# Fitting a helical minibinder to a Mut7-C RNase domain

This site on the Mut7-C RNase domain-containing protein from Hydrogenimonas mixes nonpolar side chains, exposed backbone and charged residues. A binder must cover the greasy parts while compensating the polar groups it strips of water.

Target: MNIEIKFVCDVHLARVAKYLRMLGFDTYYRNDISDDEIVARCRFGRIGVTCDRRLHERAPGSIVLLRCEDAVKQVKRISAIFDLARYARPFRRSLCCNRELLSIKKEECFGSIPKETYRWLNGFRQCPKCGKIYWQGTHAKRMRKKVYELLGLSEKIVDQVLKRGQSGDP

Starting 72-residue binder: MEEFEKELFERLDKLKEKSNELLREIIEEYKNSKGGSKEAKKEFDDNLQLAYLGVQLAKQQIIKEVIDKYKQ

Backbone model:
Amino acid sequence: MNIEIKFVCDVHLARVAKYLRMLGFDTYYRNDISDDEIVARCRFGRIGVTCDRRLHERAPGSIVLLRCEDAVKQVKRISAIFDLARYARPFRRSLCCNRELLSIKKEECFGSIPKETYRWLNGFRQCPKCGKIYWQGTHAKRMRKKVYELLGLSEKIVDQVLKRGQSGDP
Amino acid sequence: MEEFEKELFERLDKLKEKSNELLREIIEEYKNSKGGSKEAKKEFDDNLQLAYLGVQLAKQQIIKEVIDKYKQ
């Protein structure tokens, strides 16, 4: 079943938005987003997430109420509600621009990334909006551990999720 | 173009009304339970998952149906 899961985050949930984008989900966020805009975006299929009870009550069928706690626990809760492990494609979406990343050839990265990164690493992707280049290295290992934490699952299941993020790129 | 938007908004607004009612009922049922027993929490979490994913599927089906209708 191919369900599209898209989010819009409350102005206070910037880190939650980044984590959801890290897991591969289209997540709308701006640091000045209004409650009215959140409700409007939920009308067209986004799931709102907030700690504000009054905002939740404006559209409880589309806006999830979270506890005021750290962002990892909040994403774990979202993961439990929406079965995110089933749909996640980690590292396929830019953290800053919320755009699907495009695979690029290593040769196209020359001069745009550190020399040691170019020499030793592969699997480069680029944001089509801002041009930022992402790759799997030591930083990616820490981010993979974050994926385990965010999904709250066994290492074997998360490895399957990570393979989905790495496979079949157009 | 105005027909497309009118039908889309009407159907999505009807779904919004139904989904709000559904989620309010699920949340109220949990509030009226015995204060977070493990059984009540599991049922609540299961009902939330079914409701939220079901609403997302319904939204996507509505959008697809209306787009397909006005593509022709």

All structures and binding effects here are computed, and none has been checked by experiment. Each mutant is built on, and compared with, the running best, initially the starting design. Substituted residues belong to the binder, and the partners they touch belong to the target.

## p.Gln56Trp/p.Leu57Ile

On helix 2, Gln56 hydrogen-bonds to the target's Gly45 backbone and rests against Ile47, while Leu57 touches Met1 and Ile3. Predicted binding is much weaker. No reliable bound arrangement emerges, though tryptophan may be too bulky here.

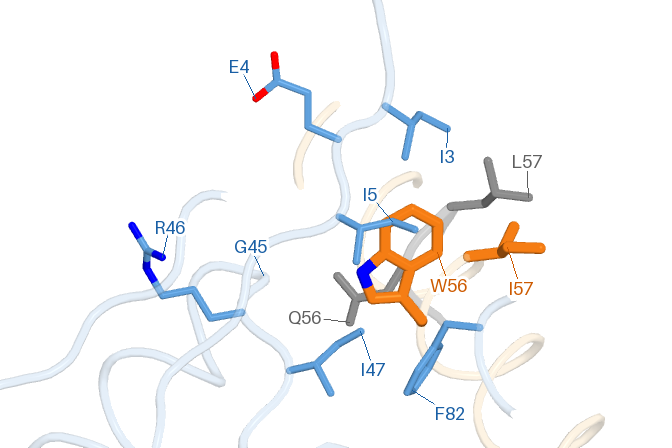
p.Gln56Trp/p.Leu57Ile near target Ile3, Gly45 and Ile47, with old side chains gray, new ones orange and target residues blue. Only one of the repeated predictions is pictured each time, with dashes for its possible hydrogen bonds; the discussion ignores those that don't recur across predictions.

## p.Arg24Leu/p.Lys59His

Arg24, on helix 1, touches target Pro60 and hydrogen-bonds to the Glu57 backbone; Lys59, on helix 2, bonds to Ser62 and the Cys42 backbone. This mutant comes out far behind in the prediction. Its placement is uncertain, but histidine may fall short of lysine's partners.

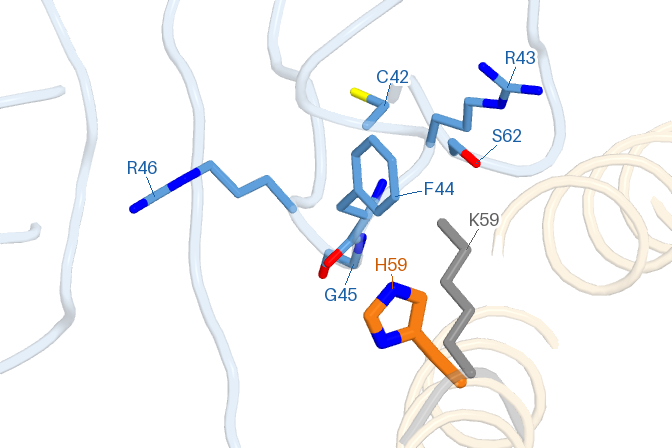
p.Lys59His overlaid on the earlier pose, near target Cys42 and Ser62.

## p.Leu23Met/p.Ile27Val/p.Leu53Ile

Leu23 covers target Pro60 and Gly61, Ile27 grazes His56, and Leu53 meets Ile3 and Phe82. The set is predicted to weaken binding greatly. Met23 keeps its partners, but Val27 has no lasting contact, Ile53 loses Phe82, and binder Arg24 loses its backbone bond. These losses may outweigh new contacts by binder Tyr52.

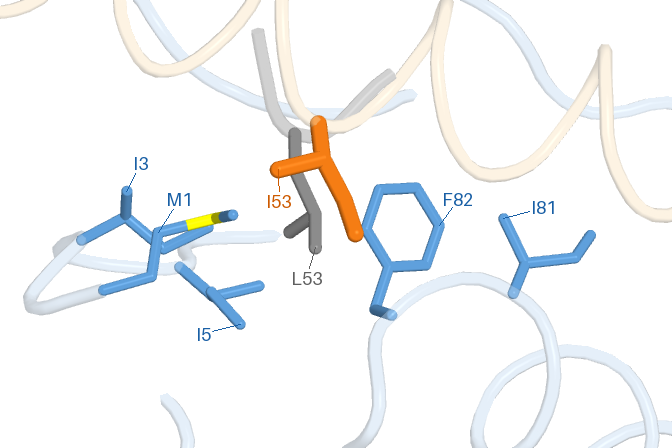
p.Leu53Ile beside target Ile3 and Phe82.

## p.Leu8Thr/p.Lys59His

Leu8 brushes target Phe44, and Lys59 links Cys42 and Ser62. By the model, the mutant is far less likely to bind. It finds no convincing position, and a second setback with His59 casts suspicion on that substitution without isolating it.

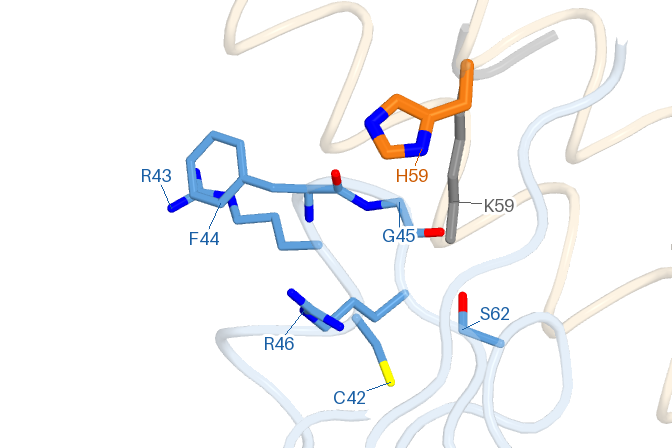
p.Lys59His superimposed on the earlier pose, beside target Cys42, Phe44 and Ser62.

## p.Ser19Gly/p.Leu57Met/p.Gln60Asp

Ser19 skims target Gly61, Leu57 touches Met1 and Ile3, and Gln60 lies against Ile3 and Glu4, bonding to the latter's backbone. The changes are predicted to destabilize the complex severely. The new contacts are uncertain; glycine and aspartate, both poor helix formers, may loosen the binder.

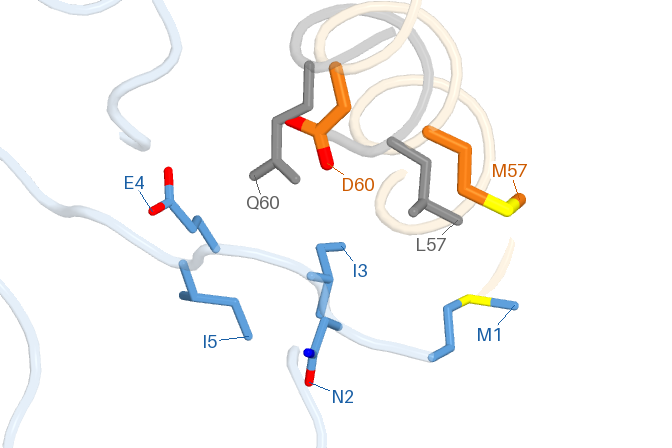
p.Leu57Met/p.Gln60Asp overlaid on the earlier pose, near target Met1, Ile3 and Glu4.

## p.Leu12Val/p.Leu53Met/p.Ile63Val

Leu12 and, marginally, binder Ile63 contact target Phe44, while Leu53 meets Ile3 and Phe82. Predicted binding is far weaker. No dependable complex is available to explain this, although shorter valines might leave target Phe44 less covered.

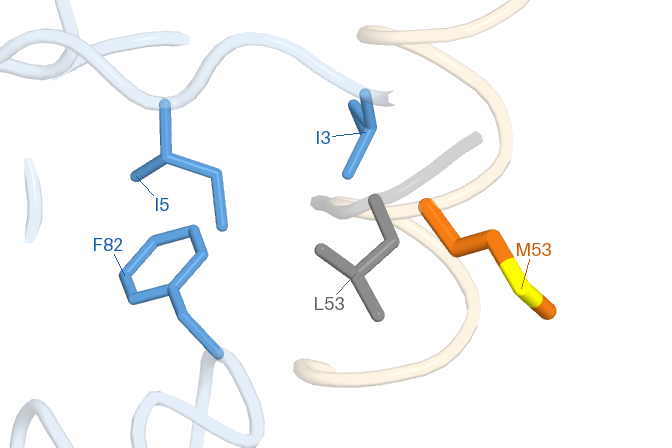
p.Leu53Met placed on the earlier pose, near target Ile3, Ile5 and Phe82.

## p.Gln49Leu/p.Gln60Glu

Both glutamines hydrogen-bond to target backbone, Gln49 at Ala80 and Gln60 at Glu4. The pair falls far behind in the prediction. The geometry is unresolved, but Glu60 could be repelled by target Glu4.

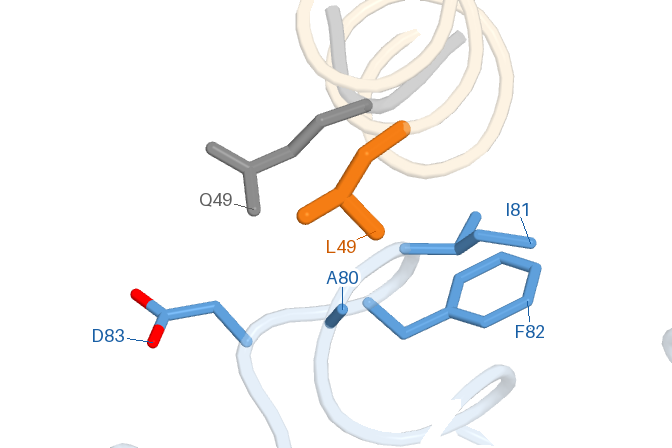
p.Gln49Leu overlaid on the earlier pose, near target Ala80 and Ile81.

## p.Leu53Lys/p.Gln56His

Leu53 sits against target Ile3 and Phe82, and Gln56 reaches Gly45 and Ile47. The model makes this mutant much less likely to bind. It cannot be placed reliably, perhaps because burying lysine's charge among nonpolar groups is costly.

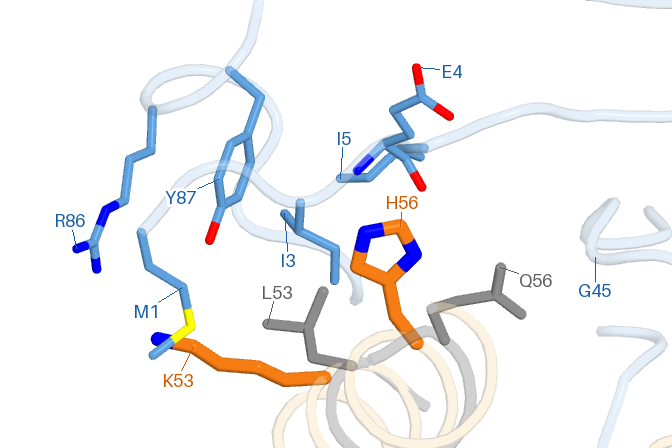
p.Leu53Lys/p.Gln56His superimposed on the earlier pose, near target Ile3, Ile5 and Gly45.

## p.Phe44Gln/p.Gln56Val/p.Gln60Val

The binder's own Phe44 grazes target Arg77, while Gln56 and Gln60 bond to the backbone at Gly45 and Glu4. These substitutions are predicted to weaken binding sharply. No trustworthy contacts emerge; two β-branched valines may strain helix 2.

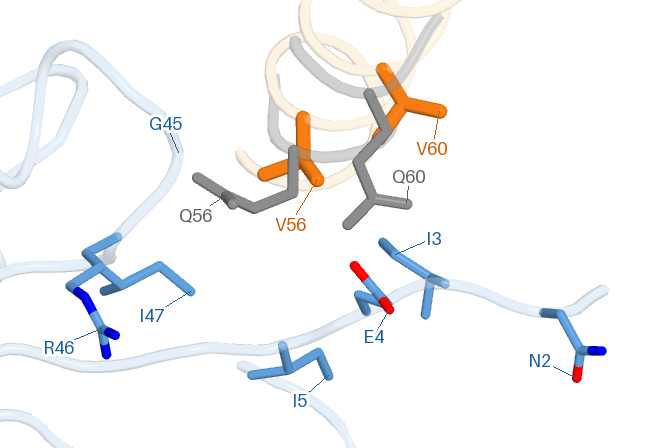
p.Gln56Val/p.Gln60Val placed on the earlier pose, near target Glu4 and Gly45.

## p.Phe44Tyr/p.Asp45Leu

Both positions face target Arg77, which binder Phe44 brushes and Asp45 holds in a salt bridge. The mutant comes out ahead in the prediction and becomes the running best.

Tyr44 stays peripheral, and Leu45 lightly touches target Arg77, Ala80 and Ile81. Binder Leu8, Ser19 and Tyr52 gain packing against target Phe44, Gly61 and Ser62, respectively. Meanwhile, binder Gln49 and Lys59 each lose a hydrogen bond, and Tyr52 leaves target Ile81. Leucine favors a helix more than aspartate does and is easier to bury, which may repay the lost salt bridge, but tyrosine's share is unknown.

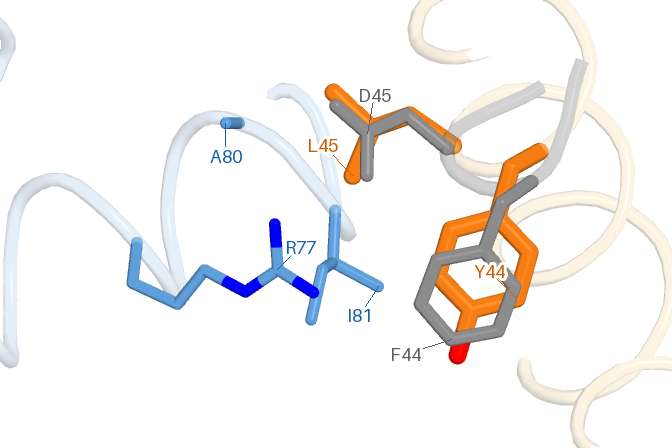
p.Phe44Tyr/p.Asp45Leu beside target Arg77, Ala80 and Ile81.

## p.Leu23Val/p.Gln49Arg

Leu23 covers target Pro60 and Gly61, and Gln49 now rests on Ile81 and Phe82. Predicted binding is stronger, so both substitutions are carried forward.

Val23 and Arg49 keep those partners. Binder Lys16 gains target Ala59 and Lys59 recovers its bond to Ser62, while Gln60 loses its bond to Glu4. A small resettling of the helices may explain the gain, and neither substitution can be credited alone.

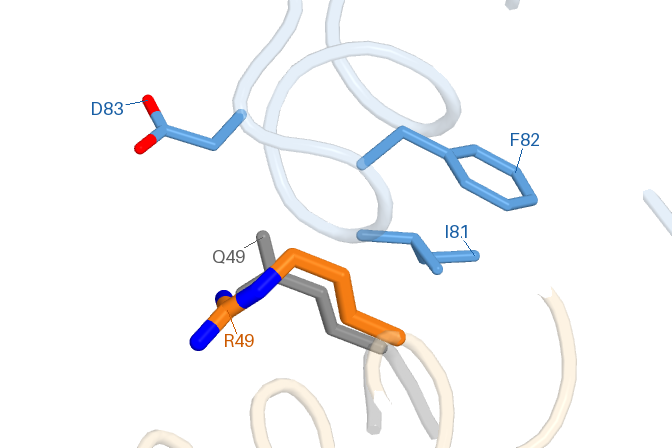
p.Gln49Arg beside target Ile81, Phe82 and Asp83.

## p.Phe9Lys/p.Ala40Glu

Phe9, on helix 1, lies against target Arg43 and Phe44; Ala40 has no regular partner. The pair is predicted to destabilize the complex greatly. The bound arrangement is unclear, but lysine plausibly sacrifices aromatic packing while bringing positive charge toward Arg43.

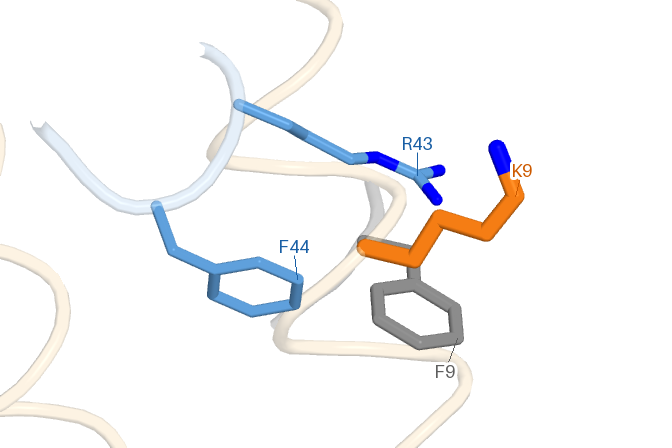
p.Phe9Lys overlaid on the earlier pose, near target Arg43 and Phe44.

## p.Glu2Ser/p.Lys41Glu/p.Gln56Met

Glu2, in a loop, makes no lasting contact. Lys41 sits near the like charge of target Arg77, and Gln56 touches Ile47 and bonds to the Lys6 and Gly45 backbones. The mutant is more likely to bind, by the model, and takes over as the running best.

Glu41 forms a salt bridge with Arg77, Met56 trades glutamine's contacts for packing against target Ile5, and Ser2 remains uninvolved. Turning repulsion into attraction probably helps, and flexible methionine may fit where tryptophan, histidine and valine might not. The contributions cannot be separated.

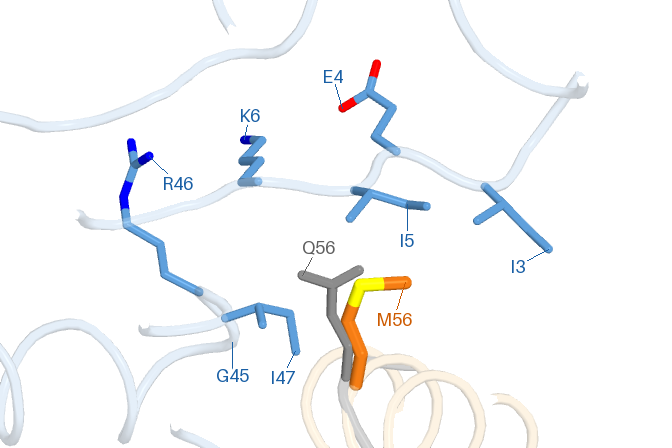
p.Gln56Met among target Ile5, Lys6, Gly45 and Ile47.

## p.Arg24Leu/p.Tyr52His

Arg24 touches target Pro60 and holds Glu57 by a salt bridge and a backbone bond. Tyr52 bonds to the Pro60 backbone amid Ile47, Gly61, Ser62, Val64 and Phe82. Predicted binding is about the same, and the running best stays.

Leu24 keeps only Pro60. His52 retains most of the packing and bonds to the Gly61 backbone, suggesting that another polar ring can serve. Tolerance of Leu24 here also points toward His59 as the earlier problem.

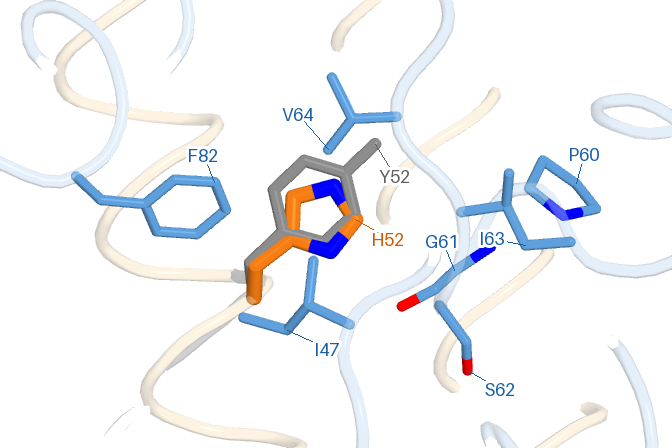
p.Tyr52His among target Pro60, Gly61, Val64 and Phe82.

## p.Asn20Gln/p.Lys59Arg

Asn20 touches target Ala59 and Pro60 and bonds to the Gly61 backbone; Lys59 links Cys42 and Ser62. The mutant lands far behind in the prediction. Gln20 retains only Pro60, while Arg59 bonds to the Cys42 and Arg43 backbones but loses Ser62. Both substitutions conserve chemistry and add length, so exact reach probably matters at one or both positions.

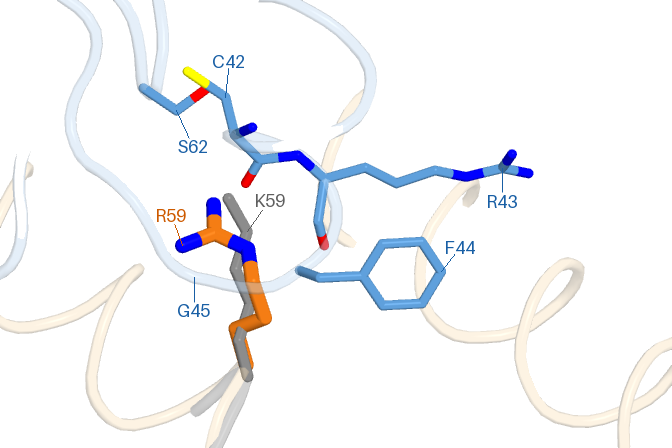
p.Lys59Arg beside target Cys42, Arg43 and Ser62.

## p.Phe9Asp/p.Ser19Gln/p.Lys59Tyr

Phe9 covers target Arg43 and Phe44, Ser19 skims Gly61, and Lys59 bonds to Cys42 and Ser62. Binding is predicted to weaken drastically. No credible placement emerges, possibly because aromatic packing and lysine's bonds are disrupted together.

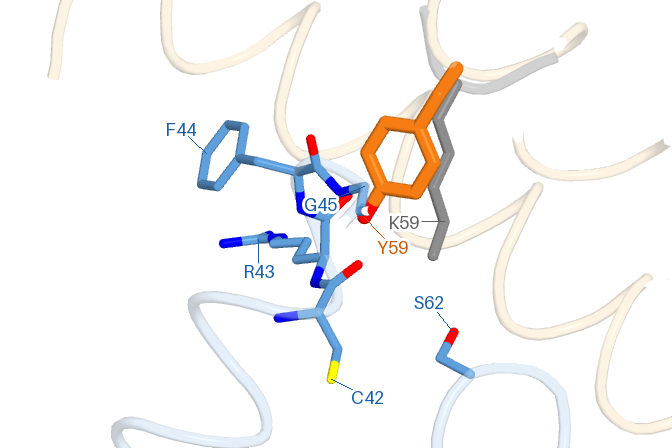
p.Lys59Tyr superimposed on the earlier pose, near target Cys42 and Ser62.

## p.Asn20Asp/p.Leu53Ile

Asn20 engages the target loop from Ala59 to Gly61, and Leu53 now contacts Ile5 and Phe82. The prediction is roughly level, and neither substitution is kept.

Asp20 preserves asparagine's contacts, suggesting that length matters more than charge here. Ile53 only brushes the target, but added contacts from binder Lys16 and Tyr52 may compensate.

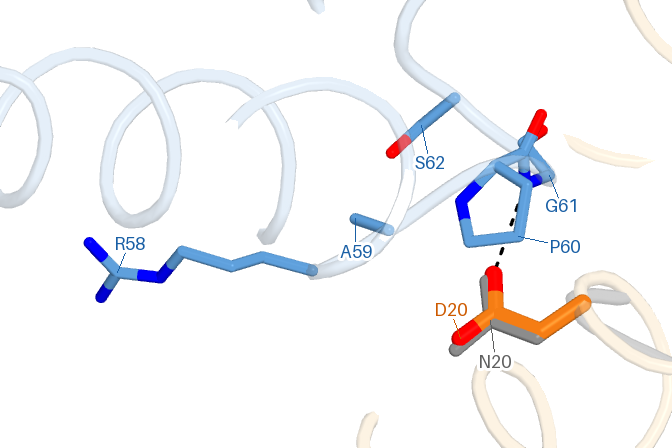
p.Asn20Asp beside target Ala59, Pro60 and Gly61.

## p.Phe9Asn/p.Leu12Tyr/p.Arg49Tyr

Phe9 and Leu12 share target Phe44, while Arg49 bonds to the Ala80 and Ile81 backbones and lies along Ile81 to Asp83. Predicted binding is weaker, leaving the running best in place.

Asn9 bonds to target Arg43, Tyr12 covers Arg43 and Phe44, and Tyr49 bonds to Tyr87. These contacts apparently fail to offset the loss of Arg49's backbone bonds and of packing by binder Phe9, Lys16 and Ile63.

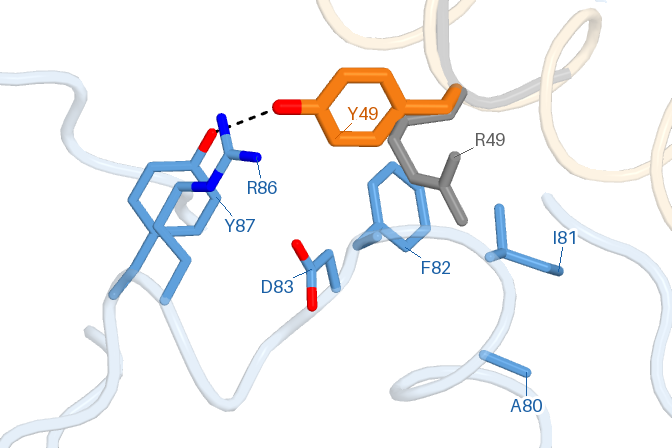
p.Arg49Tyr near target Ala80, Ile81 and Tyr87.

## The resulting design

The overall best carries p.Glu2Ser/p.Leu23Val/p.Lys41Glu/p.Phe44Tyr/p.Asp45Leu/p.Gln49Arg/p.Gln56Met. It comes out far ahead of the start in the prediction, with a confidently modeled interface.

Final binder: MSEFEKELFERLDKLKEKSNELVREIIEEYKNSKGGSKEAEKEYLDNLRLAYLGVMLAKQQIIKEVIDKYKQ

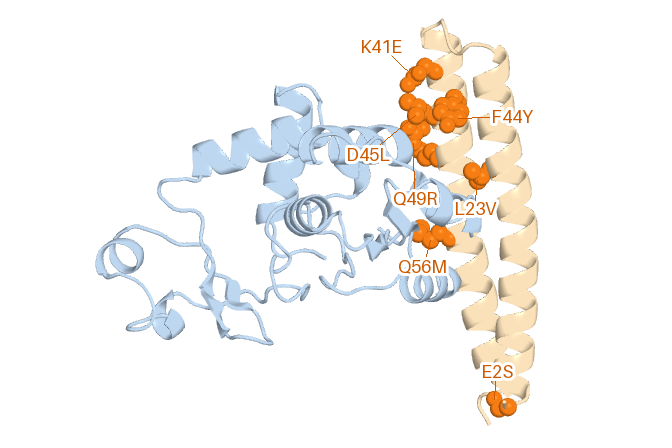
The final complex, with the target pale blue, the binder pale orange and substituted side chains as orange spheres.

## What this target wants

The predictions favor nonpolar cover on three target patches: binder Leu8, Phe9, Leu12 and Ile63 around Phe44; Val23 on Pro60 and Gly61; and Leu45, Leu48, Leu53 and Met56 across Ile81, Phe82 and Ile5. Binder position 52 suits a ring that can also hydrogen-bond.

They also favor polar groups that reach target backbone: short asparagine or aspartate at binder position 20, arginine at 49 and lysine at 59. Acidic binder residues Asp13 and Glu41 complement target Arg43 and Arg77.

The modeled results argue against replacing binder Lys59, making position 9 polar, lengthening 20, charging 53 or making 60 acidic. Because every mutant combines substitutions, each of these preferences remains an inference.